# Edits to a minibinder against a poplar DUF4283 protein

The target was a DUF4283 domain-containing protein from Populus trichocarpa.

Target sequence: MQFLKGDLVRVPVWVRLYDVPLEYWTIKGLSCVTSAIEVPLHADHTTLLRKRLRYARVCVEIDASKTLVKEYDLRCPNGLFITILADHEWIPSKCNMSSLNRILTELPSSTNTLWT

Starting minibinder: PPPIIEIEYEPKYQPIFDKLHPLSQELYRLLREAEETGEEDEEEIERILDEVERTQEQLKDVDFKPYVYPNN

Structures and effects on binding were all computed, by predicting each complex and assessing its interface, and none was measured.

## 1. p.Leu20Phe and p.Leu49Asn

This variant was a poorer predicted binder than the starting design, which remained the current lead. In binder helix 1, Phe20 kept leucine's contact with target Glu23 and added target Leu22. In helix 2, Asn49 gave up packing against target Leu53 and hydrogen-bonded to target Arg50 instead. The new polar bonds may not have repaid the lost hydrophobic contact, and binder His21 also lost its hydrogen bond to target Glu23.

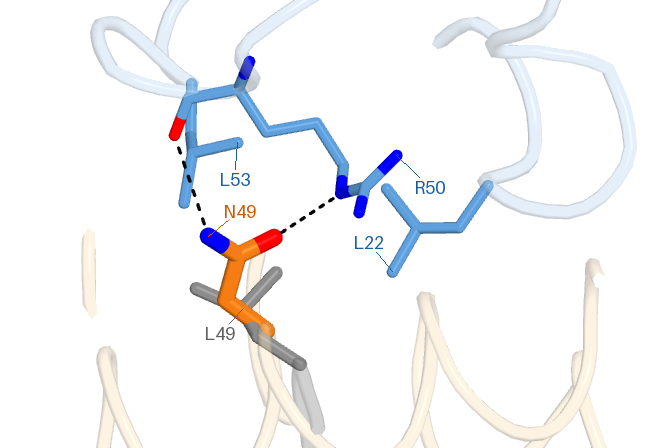
The p.Leu49Asn edit near target Leu22, Arg50 and Leu53, with the old side chain gray, the new one orange and target residues blue. Here and below, any dashes link polar atoms that lie close in one sampled model; some don't hold up in repeat predictions, and the text doesn't count them.

## 2. p.Gln14Ile and p.Leu20Asn

With these helix 1 edits, the modelled interaction became much weaker. Binder Gln14 had only grazed target Pro77, while Leu20 had rested against target Glu23. The variant could not be placed reliably on the target, so neither the added hydrophobic group nor the removed one could be singled out.

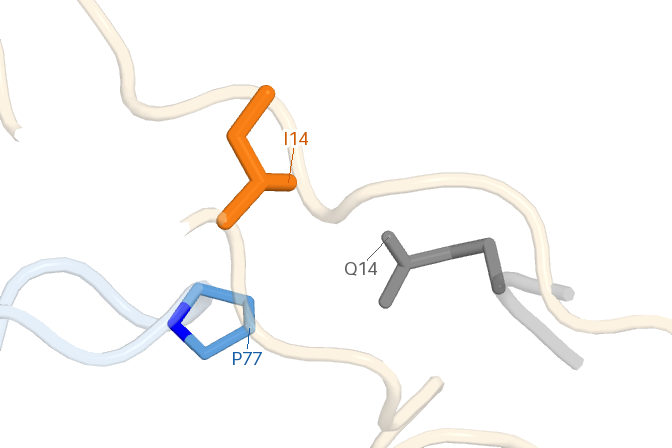
The p.Gln14Ile edit near target Pro77, with the variant superimposed on the lead's pose.

## 3. p.Tyr28Gln and p.Gln56Asn

The variant scored below the current lead. In binder helix 1, Tyr28 had packed against target Asp19 and Val20 and hydrogen-bonded to the Val20 backbone, whereas glutamine hardly reached the surface. In helix 2, Gln56 had hydrogen-bonded to target Arg50 and the backbone of target Leu22 and Glu23; asparagine merely touched target Thr26. Both replacements were probably too short for the original bonds.

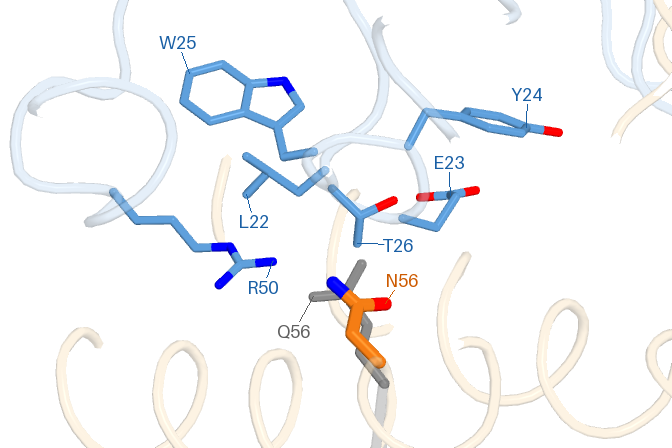
The p.Gln56Asn edit beside target Leu22 to Thr26 and Arg50.

## 4. p.Glu6Leu and p.Ile7Val

These edits to binder strand 1 were predicted to be tolerated, without displacing the current lead. Leu6 lay against target Arg75 as glutamate had. Val7 kept target Tyr24, Cys32 and Leu74, traded Val33 for Pro77, and gained a backbone hydrogen bond with target Arg75. This largely hydrophobic patch apparently accepted a smaller aliphatic side chain.

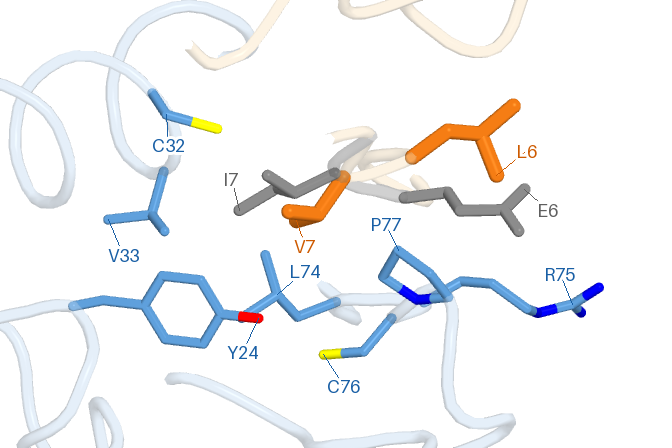
The p.Ile7Val and p.Glu6Leu edits among target Tyr24, Cys32, Val33 and Leu74 to Pro77.

## 5. p.Phe17His and p.Phe64Arg

The pair was predicted to be severely damaging, and no dependable pose emerged. Binder Phe17, in helix 1, had covered target Glu23 and Tyr24, while Phe64, in a loop, had lain across target Tyr24, Lys28, Gly29 and Cys32. Making both residues polar plausibly removed the nonpolar cover around target Tyr24, and arginine may also have been repelled by target Lys28.

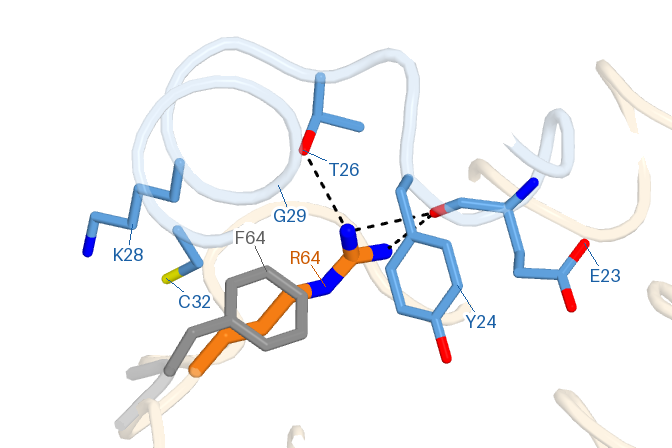
The p.Phe64Arg edit near target Tyr24, Lys28, Gly29 and Cys32.

## 6. p.Pro2His and p.Ser24Tyr

This variant was expected to be a far weaker binder, and its placement was uncertain. Binder Pro2, in the N-terminal loop, had touched target Glu71. Ser24, in helix 1, had nestled against target Pro21 and Leu22 and hydrogen-bonded to the Leu22 backbone. Tyrosine was probably too large for so close an approach, although the histidine could have contributed.

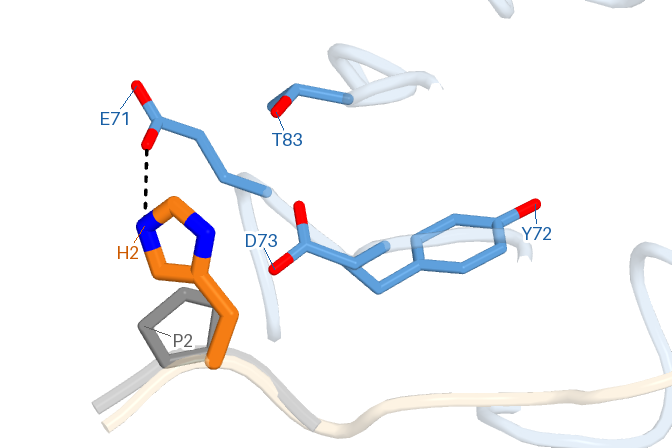
The p.Pro2His edit near target Glu71, Tyr72 and Asp73.

## 7. p.Leu31Ser and p.Gln56Tyr

The modelled interaction weakened. Binder Tyr56 kept the hydrogen bonds to target Arg50 and the Leu22 backbone and packed against target Glu23 and Thr26, but lost the bond to the Glu23 backbone. In helix 1, Ser31 scarcely reached target Leu53, which leucine had covered, and binder Leu49 lost that contact too. Uncovering target Leu53 may have outweighed the tyrosine's added packing.

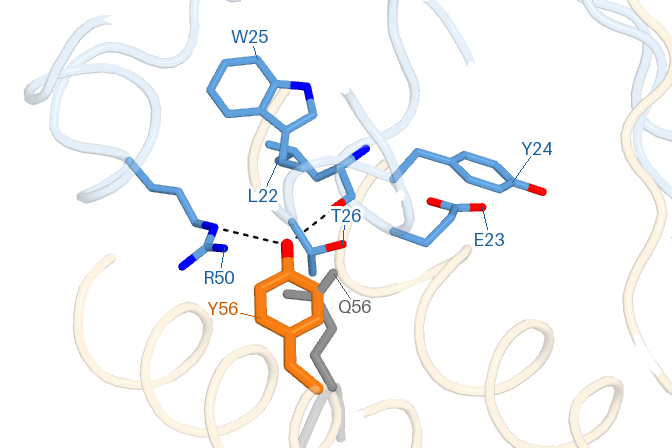
The p.Gln56Tyr edit beside target Leu22 to Thr26 and Arg50.

## 8. p.Leu20Asp and p.His21Leu

The variant scored far below the current lead and had no trustworthy pose. Both helix 1 residues had contacted target Glu23, with His21 supplying a hydrogen bond. The edits removed that bonding group and put a negative charge beside the glutamate, a likely mismatch on both counts.

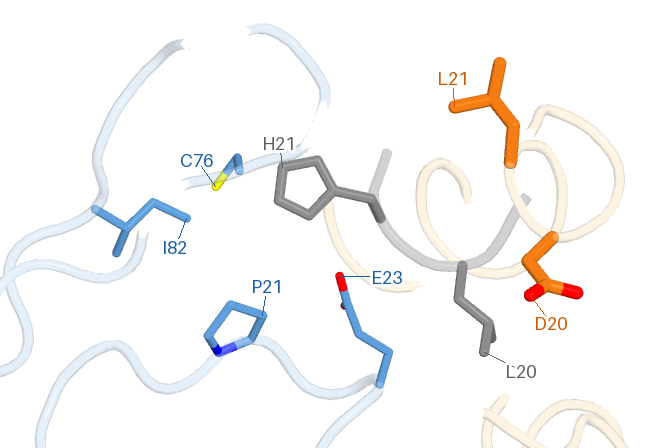
The p.His21Leu and p.Leu20Asp edits near target Pro21 and Glu23, with the variant superimposed on the lead's pose.

## 9. p.Gln14Ile and p.Leu49Trp

This combination made a much poorer predicted binder. Binder Ile14 made no lasting contact, while Trp49 kept target Leu53 and spread onto target Leu22, Trp25 and Arg50. Binder Gln56 and Val62 lost hydrogen bonds to target Glu23 and Lys28, respectively. The bulky indole may have disturbed the fit, but p.Gln14Ile had also been present in the steep decline of variant 2, so the cause stayed ambiguous.

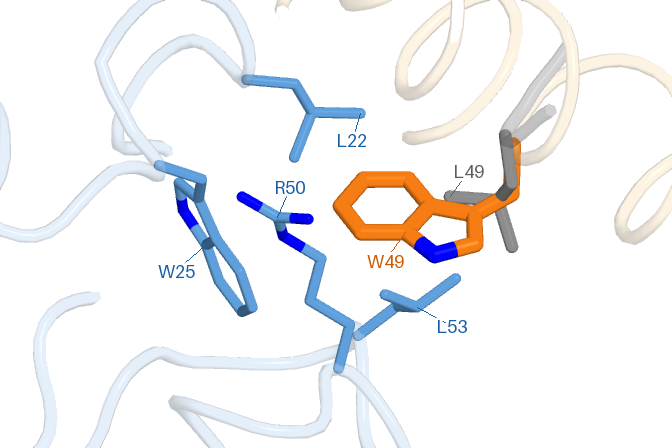
The p.Leu49Trp edit among target Leu22, Trp25, Arg50 and Leu53.

## 10. p.Ile7Leu and p.Gln14Glu

The variant scored about level with the current lead, which was retained. Binder Leu7 held target Tyr24, Cys32 and Val33 but lost Leu74, and Glu14 made no consistent contact. As in variant 4, aliphatic character at binder position 7 seemed to matter more than exact shape.

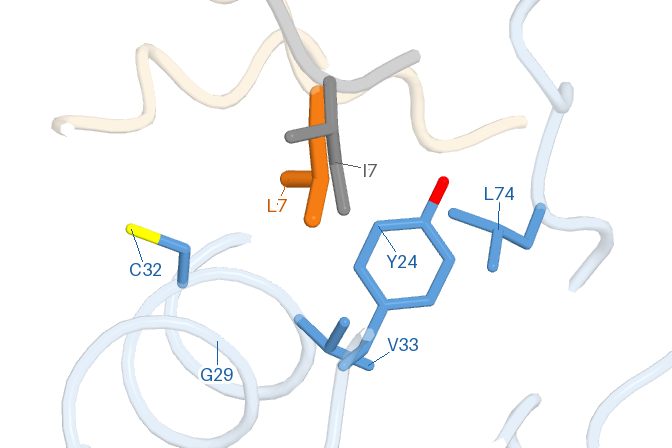
The p.Ile7Leu edit among target Tyr24, Gly29, Cys32, Val33 and Leu74.

## 11. p.Ser24Leu and p.Tyr28Met

These edits were predicted to be highly damaging. Binder Leu24 touched target Leu22 and Glu23 but could not make serine's hydrogen bond, and Met28 kept none of tyrosine's contacts. Binder Leu27 and Leu31 also lost target Leu22 and Leu53, respectively. Helix 1 had apparently come loose once both its bonds to the backbone of this target loop were gone.

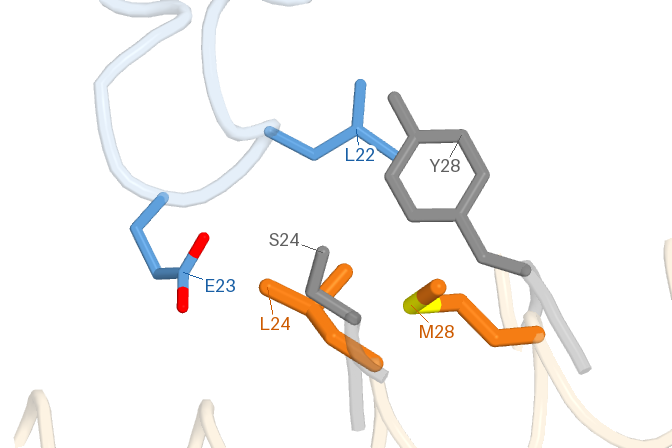
The p.Ser24Leu and p.Tyr28Met edits near target Leu22 and Glu23, with the earlier binder superimposed on the new pose.

## 12. p.Ser24Met and p.Gln25Thr

The modelled interaction weakened sharply. Binder Met24 packed against target Leu22 and Glu23 but lost Pro21 and the bond to the Leu22 backbone, while Thr25 gave up only a faint contact with target Ile82. Binder His21 lost its bond to target Glu23, and Tyr28 its packing on target Asp19. Every enlargement of binder Ser24 had accompanied a large decline, suggesting a tight site, though none was tested alone.

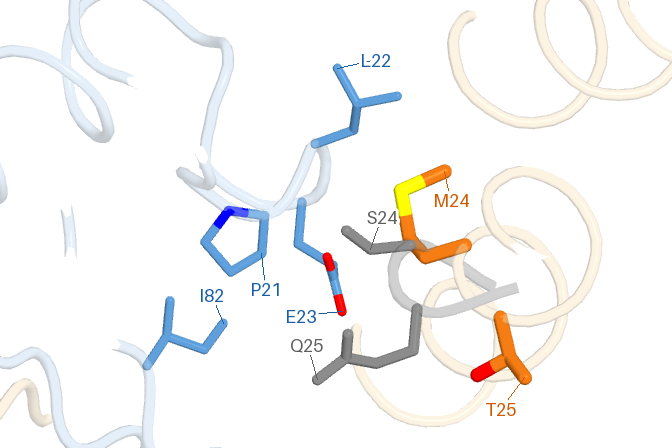
The p.Ser24Met and p.Gln25Thr edits near target Pro21, Leu22, Glu23 and Ile82.

## 13. p.Glu6Asn and p.Leu31Phe

This variant was expected to be a weaker binder than the current lead. Binder Asn6 hydrogen-bonded to target Arg75, where glutamate had simply packed, but Phe31 failed to hold target Leu53. Since position 6 had accepted leucine, the lost hydrophobic contact seemed the likelier cause.

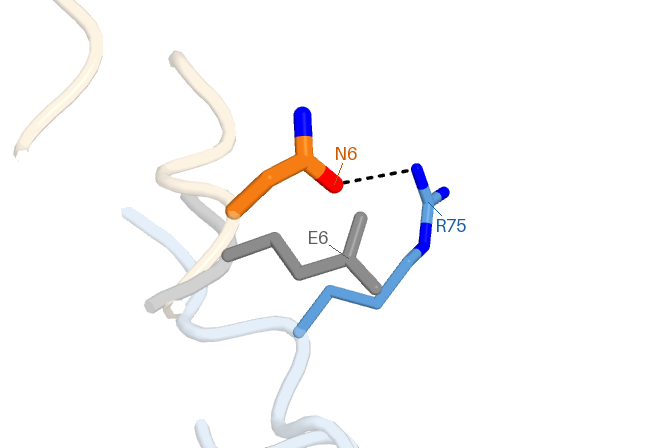
The p.Glu6Asn edit beside target Arg75.

## 14. p.Tyr28Met and p.Leu31Gln

The pair yielded a poorer predicted binder. Binder Gln31 kept contact with target Leu53, hydrogen-bonded to its backbone and reached target Arg54. Met28, however, touched only target Asp19, losing both packing and hydrogen bonding with target Val20. The missing tyrosine probably cost more than the glutamine supplied.

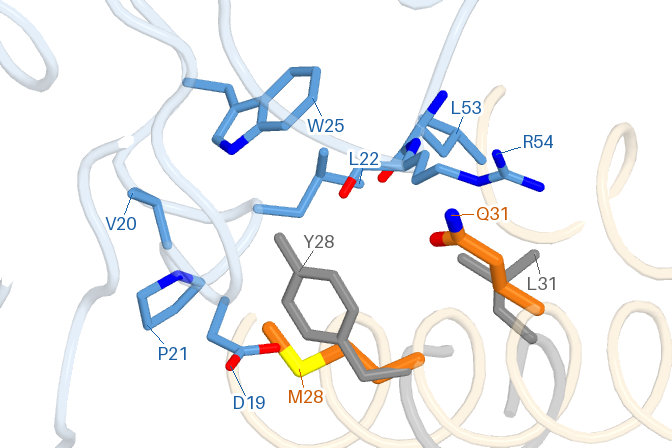
The p.Tyr28Met and p.Leu31Gln edits near target Asp19, Val20, Leu53 and Arg54.

## 15. p.Leu49Lys and p.Gln56His

The variant was a better predicted binder and became the current lead, with both helix 2 edits carried forward. Binder Lys49 still packed against target Leu53, presumably through its aliphatic stem. His56 kept the bond to the target Leu22 backbone and exchanged those to target Glu23 and Arg50 for packing against target Trp25 and Arg50. Binder Leu27 moved from target Leu22 to Leu53, while Tyr28 picked up target Leu22. A compact ring that could both bond and pack may have suited position 56, but the edits were not separated.

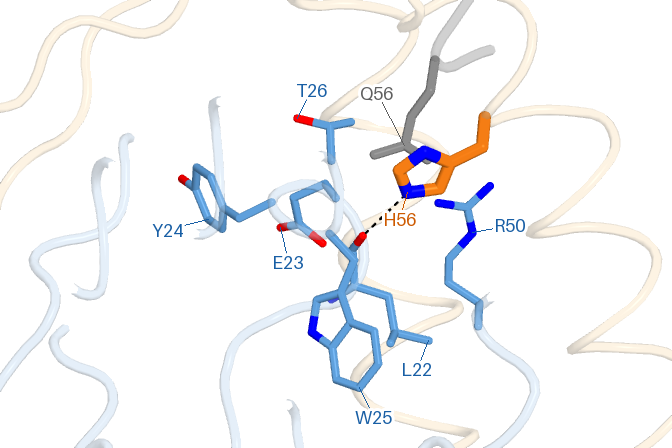
The p.Gln56His edit beside target Leu22, Trp25 and Arg50.

## 16. p.Phe17Met and p.Leu31Tyr

The modelled interaction grew stronger, and this variant became the current lead, keeping all four edits. Binder Met17 preserved phenylalanine's contacts with target Glu23 and Tyr24. Tyr31 kept target Leu53 and extended to Arg54, which also formed a salt bridge with binder Glu40. These additions may explain the gain, although Met17 could have contributed. A ring alone seemed insufficient at position 31, since phenylalanine had lost contact there in the earlier background.

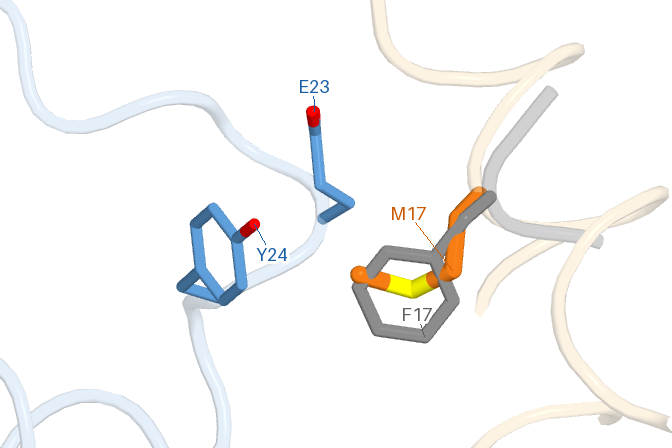
The p.Phe17Met edit against target Glu23 and Tyr24.

## 17. p.Ile7Leu and p.Glu53Gln

The edits were predicted to be roughly neutral and were not carried forward. Binder Leu7 exchanged target Leu74 for Gly29 and kept its other contacts. In helix 2, Gln53 replaced glutamate's salt bridge to target Arg50 with hydrogen bonds to that arginine and the backbone of target Leu49. A neutral polar partner for target Arg50 therefore appeared adequate.

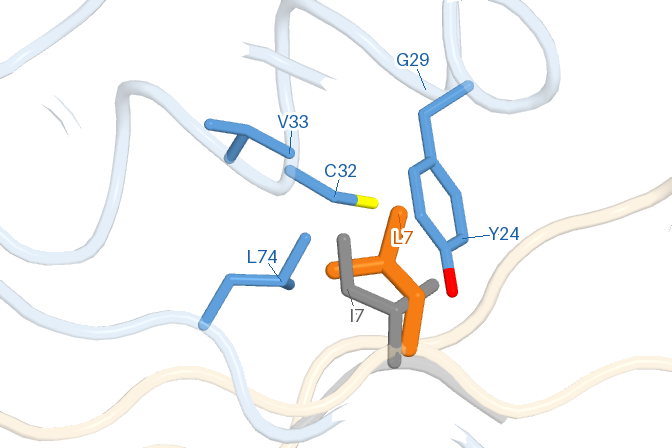
The p.Ile7Leu edit among target Tyr24, Gly29, Cys32, Val33 and Leu74.

## 18. p.Tyr28Leu and p.Glu53Tyr

This variant scored below the current lead. Binder Leu28 retained only target Asp19, losing Val20, Leu22 and the backbone hydrogen bond. Tyr53 gave up the salt bridge, instead packing against target Arg50 and bonding to its backbone, and binder Glu40 lost its bridge to target Arg54. Because the charge at position 53 had seemed dispensable, removing Tyr28 was the likelier cause.

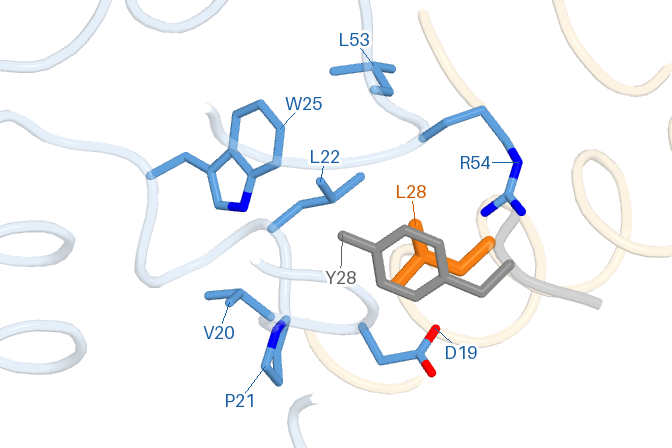
The p.Tyr28Leu edit near target Asp19, Val20, Pro21 and Leu22.

## 19. p.Leu20Gln and p.Glu40Leu

These edits were predicted to be damaging, and the current lead stood. Binder Gln20 still lay against target Glu23, but Leu40, in a loop, made no stable contact where glutamate had paired with target Arg54. Binder Ile5 and Ile7 also lost target Val33. The missing salt bridge offered a plausible explanation, though every variant replacing binder Leu20 had also declined.

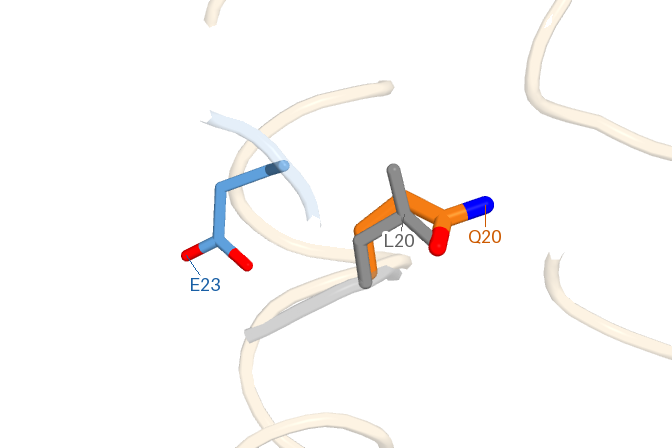
The p.Leu20Gln edit beside target Glu23.

## The resulting design and what the predictions favored

Variant 16 was the best overall, carrying p.Phe17Met, p.Leu31Tyr, p.Leu49Lys and p.Gln56His. It was a far better predicted binder than the starting design, and its interface was modelled with confidence.

Final minibinder: PPPIIEIEYEPKYQPIMDKLHPLSQELYRLYREAEETGEEDEEEIERIKDEVERTHEQLKDVDFKPYVYPNN

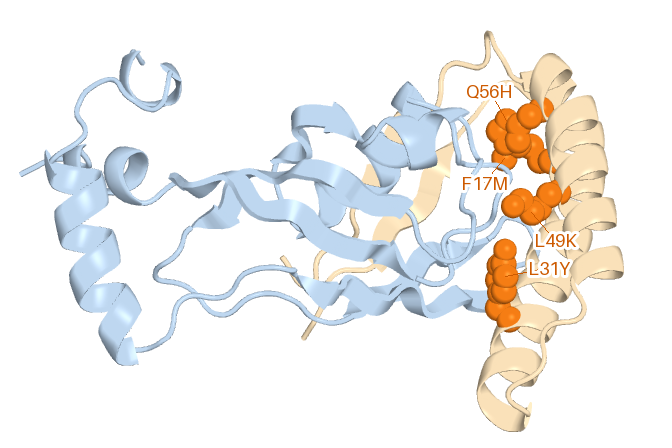
The final complex, with the target pale blue, the binder pale orange and side chains differing from the start as orange spheres.

The predictions favored a binder strand paired with the backbone of target Asp73 and Arg75, with Ile5 and an aliphatic residue at position 7 covering target Cys32, Val33 and Leu74. They also favored nonpolar side chains at binder positions 17 and 64, around target Tyr24.

Along the target loop from Asp19 to Glu23, the preferred binder residues were Leu20, His21, a small hydrogen-bonding Ser24 and the long-reaching Tyr28, with His56 bonding to target Leu22 and packing against target Trp25. Target Leu53 was best covered by binder Leu27, Tyr31 and Lys49. Acidic binder residues at positions 35 and 40 complemented target Arg54, while glutamate or glutamine at position 53 suited target Arg50.

Because edits came in pairs, each preference remained an inference. The predictions argued against enlarging binder Ser24, replacing Tyr28, making positions 17 and 64 polar together, placing an acid beside target Glu23 or uncovering target Leu53.